Designing a minibinder against a fungal peroxiredoxin

The target is a thioredoxin-dependent peroxiredoxin from Ceratobasidiaceae: MSGPKGLVGQAAPAVTLASATGEQFELDPATAGRPTIIFFFPAAGTYGCTKEVCSFRDALSSNELYKTHNVQIVGISGDAVAKQKAFVDTQGLSYPMLCDTEGEARKKYQVGKGLLGLSEARVTFCVDKEGVVRNVFDSVLQFTAHEKAVTKWLATLPKPGPAAEPDAPAEPVEEPTPAA

The starting binder has 93 residues: MKTLELKLNGKLKIKIISDNLFEVLLGFKEEMEAIIRKHPEHALVNIAEFIIDFAEDMELKDAKAEGNKLTIIFEDNGEIVEITLELLEPGEQ

Predicted structure:
């Protein structure tokens, strides 16, 4: 199986790219320890991309499934840092937006063109907490469906146990006193 | 069924096979032209996405791309609605 859906069941590739801040960002889902949503989008600032990035922004702040699973979200396009930064600033985005100017991430994720070459692709990867690709949604024109596909996928995951709180003391294990 | 045409900024032509949708889209002509001015290099896809967002109550059945044309096919209450978007050649060509 070739193309983005051929990655289902495989480790999501690691990449390091400049983010909208100009700093290098290391995307390595295998070490994240939480679900990672990686969405490739056609071009910063366009109509559908604006709706898409806002839907993920809003989901991070208000969708309980994203909160419950502590989801990491990363957006990727071929835009240069300046254009990506303007997009991030204008839309008030709270998650990393990466600049795949040389196409390294699109190559590793096998993301090509959409609409038979009329557009860059819009593809979203749902990666589990072990770094394995579990779901791929690929549609240029259904730009609002990508966040809905992520929400649907998250609903299929087993609920995490109570988080191991870093500051929660380990309670001593006490067995009930046997009745004598 | 009539084929109705709307031109946007000399950049994009919309052909519609539906009287009702044409009148509604005509009401958004200035907004669509503003979208094109903001990102002229993405005019075709941006206007397609605007129409799809606008027509959220209709079922998207198909989308076909051929050269500089994108045809979008919706179903509305059992009727097929076809919209063709075509990039017009730049004046410099």
């Amino acid at each position: 199986m070739s193309g983005p859906k051929g990655l289902v069941g495989q480790a999501a590739p690691a990449v390091t790219l400049a983010s909208a801040t100009g700093e290098q960002f290391e995307l390595d889902p295998a070490t994240a320890g939480r679900p990672t949503i990686i969405f490739f989008f056609p071009a910063a600032g366009t109509y559908g991309c604006t709706k898409e990035v806002c839907s993920f922004r809003d989901a991070l702040s208000s969708n309980e499934l994203y909160k419950t699973h502590n989801v990491q979200i990363v957006g990727i396009s071929g835009d240069a840092v300046a254009k990506q930064k303007a997009f991030v600033d204008t839309q008030g985005l709270s998650y990393p937006m990466l600049c795949d100017t040389e196409g390294e991430a699109r190559k590793k994720y096998q993301v090509g063109k959409g609409l038979l070459g009329l557009s860059e692709a819009r593809v979203t990867f749902c990666v589990d907490k072990e770094g394995v690709v579990r779901n791929v949604f690929d549609s240029v024109l259904q730009f609002t469906a990508h966040e809905k596909a992520v929400t649907k996928w998250l609903a299929t995951l087993p609920k995490p146990g109570p988080a191991a709180e870093p500051d929660a003391p380990a309670e001593p294990v006490e067995e009930p006193t046997p009745a004598a | 069924m009539k084929t109705l045409e709307l031109k946007l900024n000399g950049k994009l032509k919309i052909k519609i096979i539906s009287d009702n949708l044409f009148e509604v889209l005509l009401g958004f002509k200035e907004e669509m032209e503003a979208i094109i001015r903001k990102h002229p290099e993405h005019a075709l896809v941006n206007i397609a996405e605007f129409i799809i967002d606008f027509a959220e109550d209709m079922e998207l059945k198909d989308a076909k791309a051929e050269g500089n044309k994108l045809t979008i096919i919706f179903e509305d209450n059992g009727e097929i609605v076809e919209i063709t978007l075509e990039l017009l050649e730049p004046g410099e060509q």

The site centers on the target stretch from P42 to K51, which runs from a loop into a helix and includes the aromatic Y47. Nearby target residues offer hydrophobic surface (L115, L116, L118, L141, F143) and positive charge (K83, R122). The binder meets them with two helices, the loop between these, and two strands.

None of these binders has been made or tested, so all structures and binding effects are predictions. Each variant is compared with the parent, meaning the best design so far.

Variant 1. The mutations are D53G + L60I. Binder D53, in helix 2, hydrogen-bonds to target Y47, forms a salt bridge with K51 and touches F143, while binder L60, in strand 3, rests against target Q142. Predicted affinity decreases relative to the parent. The variant cannot be placed reliably on the target. Glycine removes a side chain and tends to destabilize helices, which may explain this, although L60I could also contribute.

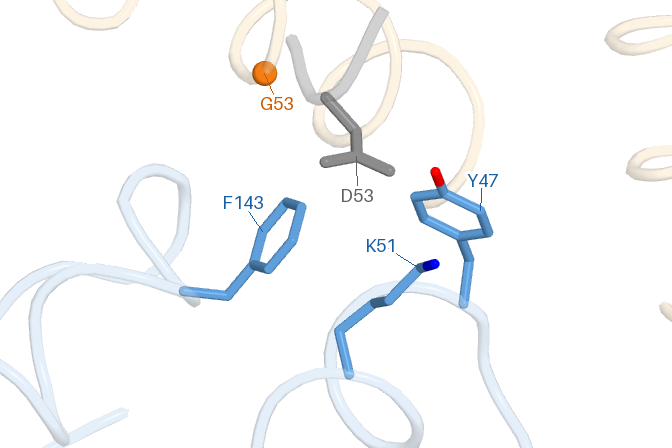
D53G beside target Y47, K51 and F143, with the old side chain in gray, the new residue in orange and target residues in blue. Dashes in these pictures mark polar contacts in a single prediction; the description keeps to bonds found in a majority of the models.

Variant 2. E49D + D53E shortens one acid in helix 2 and lengthens another. Binder E49 hydrogen-bonds to the backbone of target G48, touches F143 and pairs with R122, and D53 engages target Y47, K51 and F143. The short version: binding is likely worse. No dependable bound arrangement emerges. Both charges are conserved, so the reach of one or both side chains probably matters.

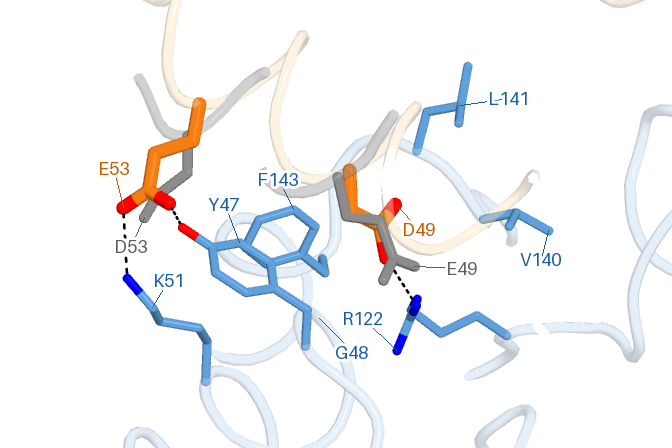
E49D + D53E among target Y47, G48, K51, R122 and F143.

Variant 3. The binder is altered by I35V + K69I. Its I35, in helix 1, leans on target Y47, and its K69, in strand 4, only grazes target L118. The modeled grip stays about as it was, and the parent is retained. V35 has no persistent target contact, and I69 remains marginal. Elsewhere, binder V45 gains contact with target S119, and binder N46 stops nestling against Y47. The contact at position 35 appears dispensable, unless other changes offset its loss.

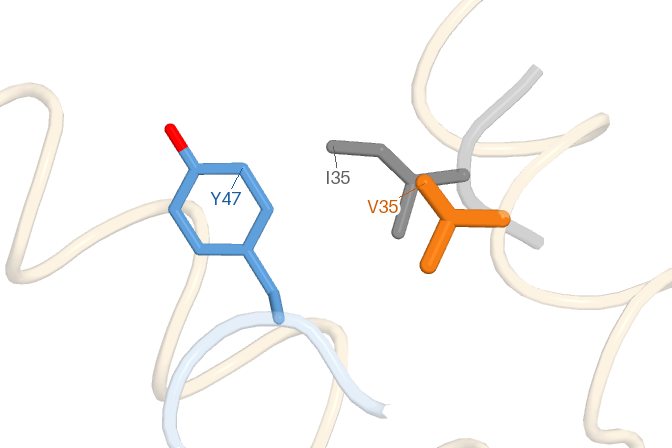
I35V next to target Y47.

Variant 4. Here we model D53W, replacing the acid that bonds to target Y47 and K51 with a large aromatic. It appears to leave predicted binding about the same, so D53 stays. W53 lies against Y47 and K51 but gives up the hydrogen bond, the salt bridge and the F143 contact. Binder V45 and N46 change contacts as in variant 3. The broad ring may make up in packing what is lost in polar bonds.

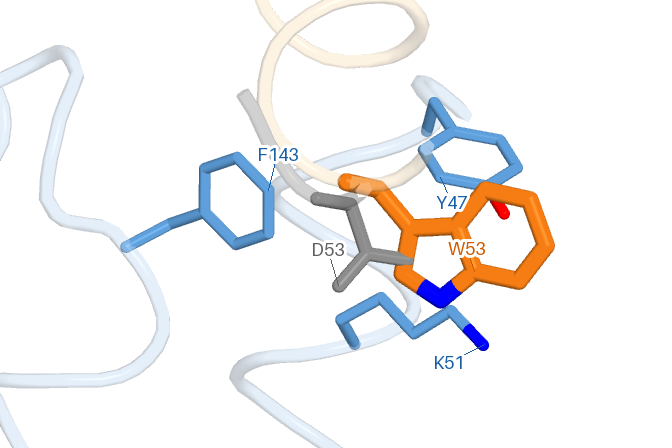
D53W with target Y47, K51 and F143.

Variant 5. E49D alone shortens the binder side chain that reaches target G48, R122 and F143. Computed affinity falls below the parent's, and the bound position becomes uncertain. This mutation is therefore enough to produce a setback like that of variant 2. Aspartate, one methylene shorter, presumably cannot reach both the G48 backbone and R122.

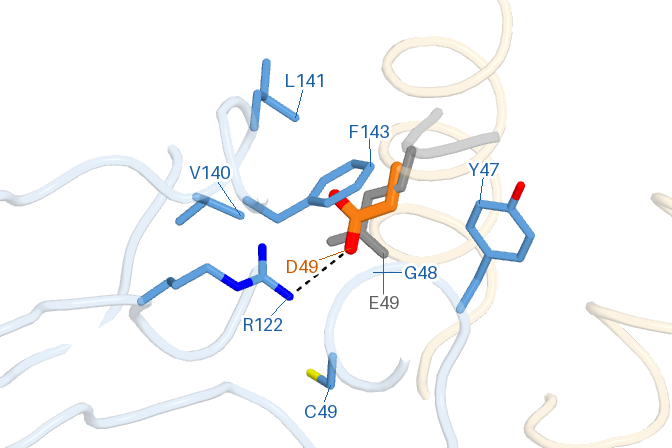
E49D near target G48, R122 and F143.

Variant 6. The mutations are I35L + A55L. Binder I35 contacts target Y47, whereas A55, in helix 2, makes no lasting contact with the target. In short, binding is likely better, and this variant becomes the parent. L35 still meets Y47, and L55 stays off the interface. The V45 and N46 changes recur, but they also accompanied two neutral variants, so the contacts do not explain the gain. Leucine might suit helix 1 or improve the binder's internal packing, and neither mutation can be credited alone.

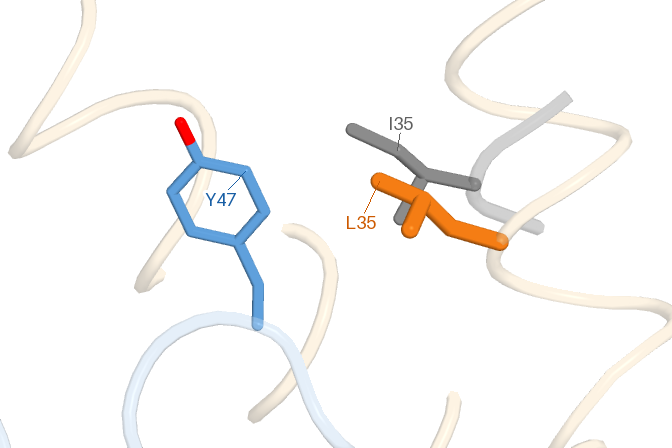
I35L beside target Y47.

Variant 7. L70F puts an aromatic ring in binder strand 4, where the leucine touches target L115. The predicted grip loosens greatly, and the model finds no convincing placement for the binder. The rigid, larger ring may not fit the space that leucine fills.

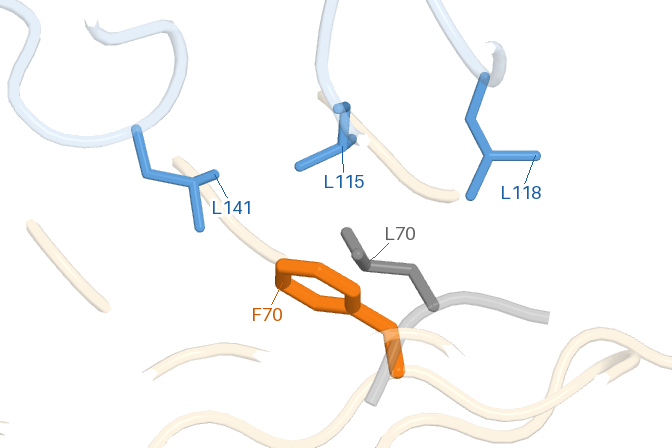
L70F facing target L115, L118 and L141.

Variant 8. L70I replaces the same partner of target L115 with its isomer. It appears to impair modeled binding severely. I70 only brushes target L115, L118 and L141, and binder L44, V45 and N46 lose their packing with target L118, S119 and T46, respectively. Isoleucine matches leucine in size but branches closer to the backbone. Taken with variant 7, this suggests that position 70 depends on shape as well as hydrophobicity.

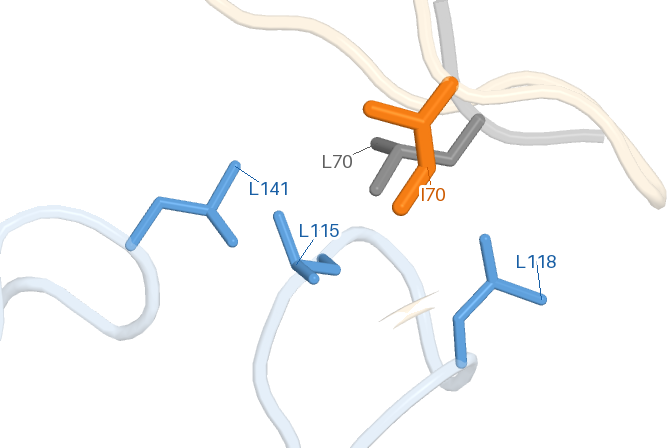
L70I facing target L115, L118 and L141.

Variant 9. V45L enlarges a residue in binder helix 2 that touches target S119. Predicted affinity increases, and the mutation is carried into the new parent. L45 reaches target P42. Binder E49 gains a hydrogen bond to the Y47 backbone, while binder H39 loses a contact with target T46. The longer side chain probably fills the space beside the proline better, and leucine also favors a helix more than valine does.

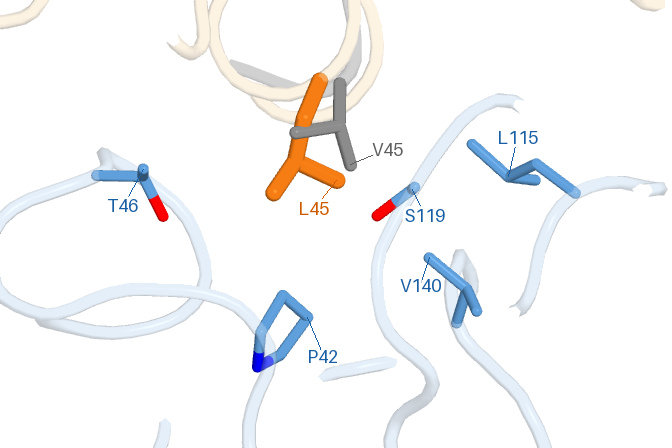
V45L among target P42, T46, L115, S119 and V140.

Variant 10. A65F enlarges the alanine in binder strand 3 that sits against target L116 and L118. The likely result is worse binding. F65 touches the same two leucines, and binder D53 picks up target F143, but binder L70 loses target L115. The ring may hold the strands away from this hydrophobic loop.

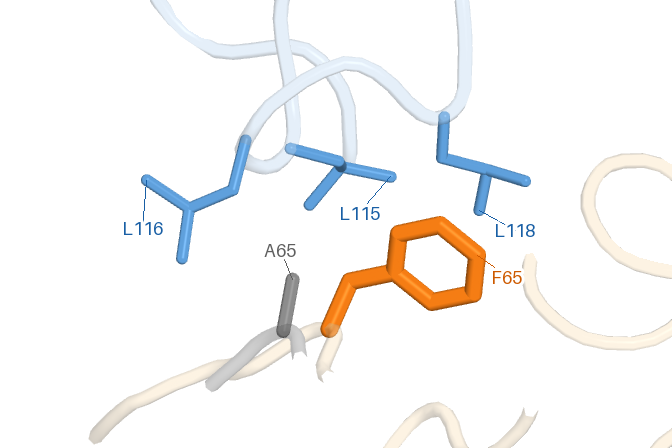
A65F with target L115, L116 and L118.

Variant 11. The binder is altered by L45F, at the leucine that meets target P42. Its computed grip becomes much weaker. F45 contacts target P42, T46, L115, S119 and V140, yet binder E49 loses its hydrogen bonds to T46 and the Y47 backbone. The ring plausibly overfills the space and displaces the glutamate, showing that a side chain can touch more and still fit less well.

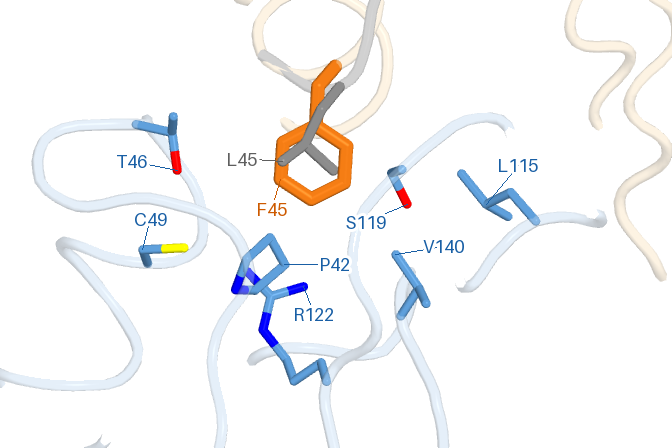
L45F among target P42, T46, L115, S119 and V140.

Variant 12. This time we model H42K, in the binder loop between the helices, where histidine lies against target A43 and T46. Predicted binding is strongly impaired. K42 touches the same residues, so the contacts offer no explanation. A flexible, charged chain may be a poor substitute for a compact ring, especially near target K83.

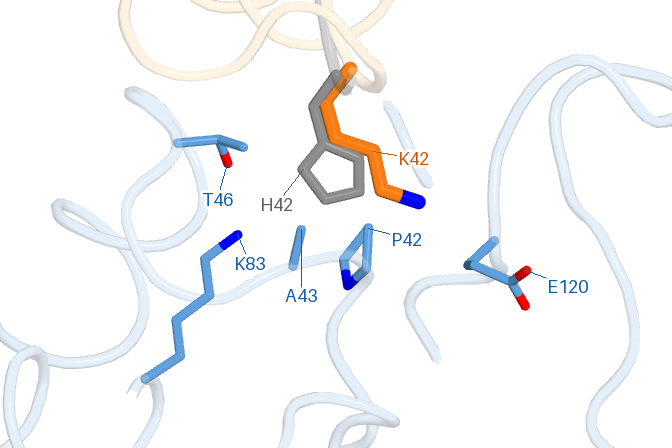
H42K near target A43, T46 and K83.

Variant 13. The mutations are L35A + E49M. Binder L35 touches target Y47, and E49 now hydrogen-bonds to T46 and the backbone of Y47 and G48, besides pairing with R122. Expected affinity drops sharply, and no reliable complex is predicted. Methionine cannot reproduce that polar network, which makes it the likelier cause given variant 5, but L35A may add to the loss.

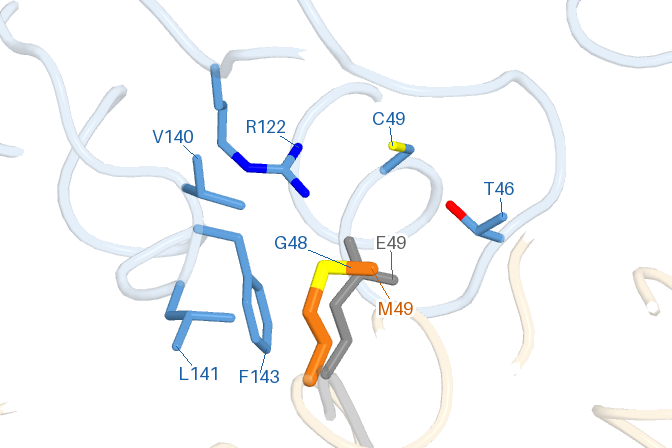
E49M among target T46, G48, R122 and F143.

Variant 14. N46H + D53I changes two polar residues in helix 2. Binder N46 touches target T46 and hydrogen-bonds to the Y47 backbone, and D53 bonds to Y47 and K51. In brief, binding is likely far worse. H46 keeps only the T46 contact, and I53 meets Y47, K51 and F143 without polar bonds. Binder L60 gains target L141, but binder H39 loses target G45, and E41 loses its salt bridge with K83. Since D53W tolerated losing the aspartate's bonds, N46H or the shape of isoleucine may be responsible, but this variant cannot separate them.

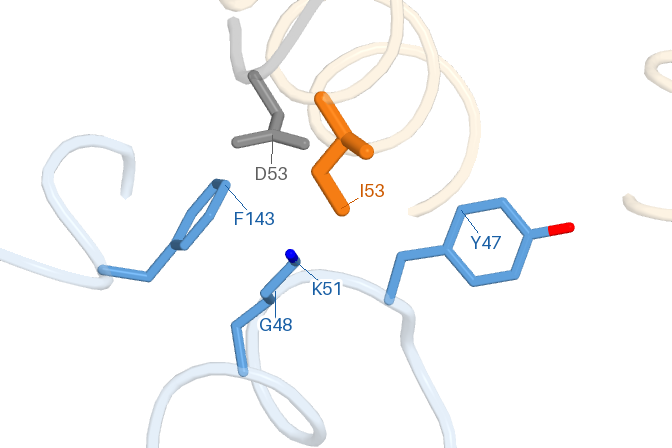
D53I beside target Y47, K51 and F143.

Variant 15. I52V trims a methyl group from a residue in binder helix 2 that touches target L141 and F143. The modeled grip tightens, and the mutation is kept. V52 retains L141 and gives up F143, which binder D53 now contacts. The smaller side chain may let the helix settle more comfortably against the target.

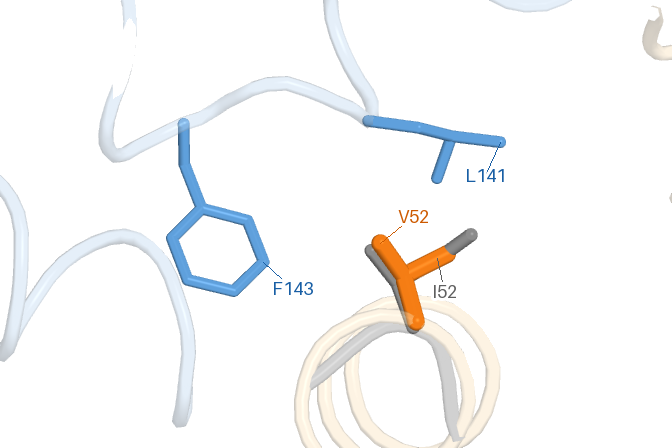
I52V with target L141 and F143.

The best design is variant 15, which carries I35L + V45L + I52V + A55L and is predicted to bind far better than the starting binder.

Its sequence is: MKTLELKLNGKLKIKIISDNLFEVLLGFKEEMEALIRKHPEHALLNIAEFIVDFLEDMELKDAKAEGNKLTIIFEDNGEIVEITLELLEPGEQ

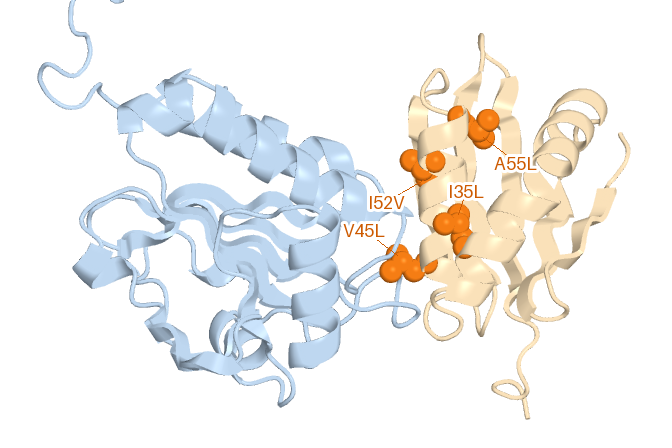
The final complex, with the target in pale blue, the binder in pale orange and side chains that differ from the start as orange spheres.

For this target, the predictions favor a polar center surrounded by closely fitted hydrophobic residues. At the center, binder E49 has the length and charge to join target T46, Y47, G48 and R122. N46 adds a backbone hydrogen bond, and D53 links Y47 with K51, although tryptophan there does about as well. Binder L35 and F50 also lie against Y47. In the binder loop, the final model keeps H39 at target G45, E41 at K83, and H42 at A43 and T46.

Around that center, the predictions favor leucine at binder position 45 against target P42, valine at 52 against L141, alanine at 65 against L116 and L118, and leucine at 70 against L115. They disfavor phenylalanine at 45, 65 or 70, isoleucine at 70, lysine at 42 and a shorter acid at 49.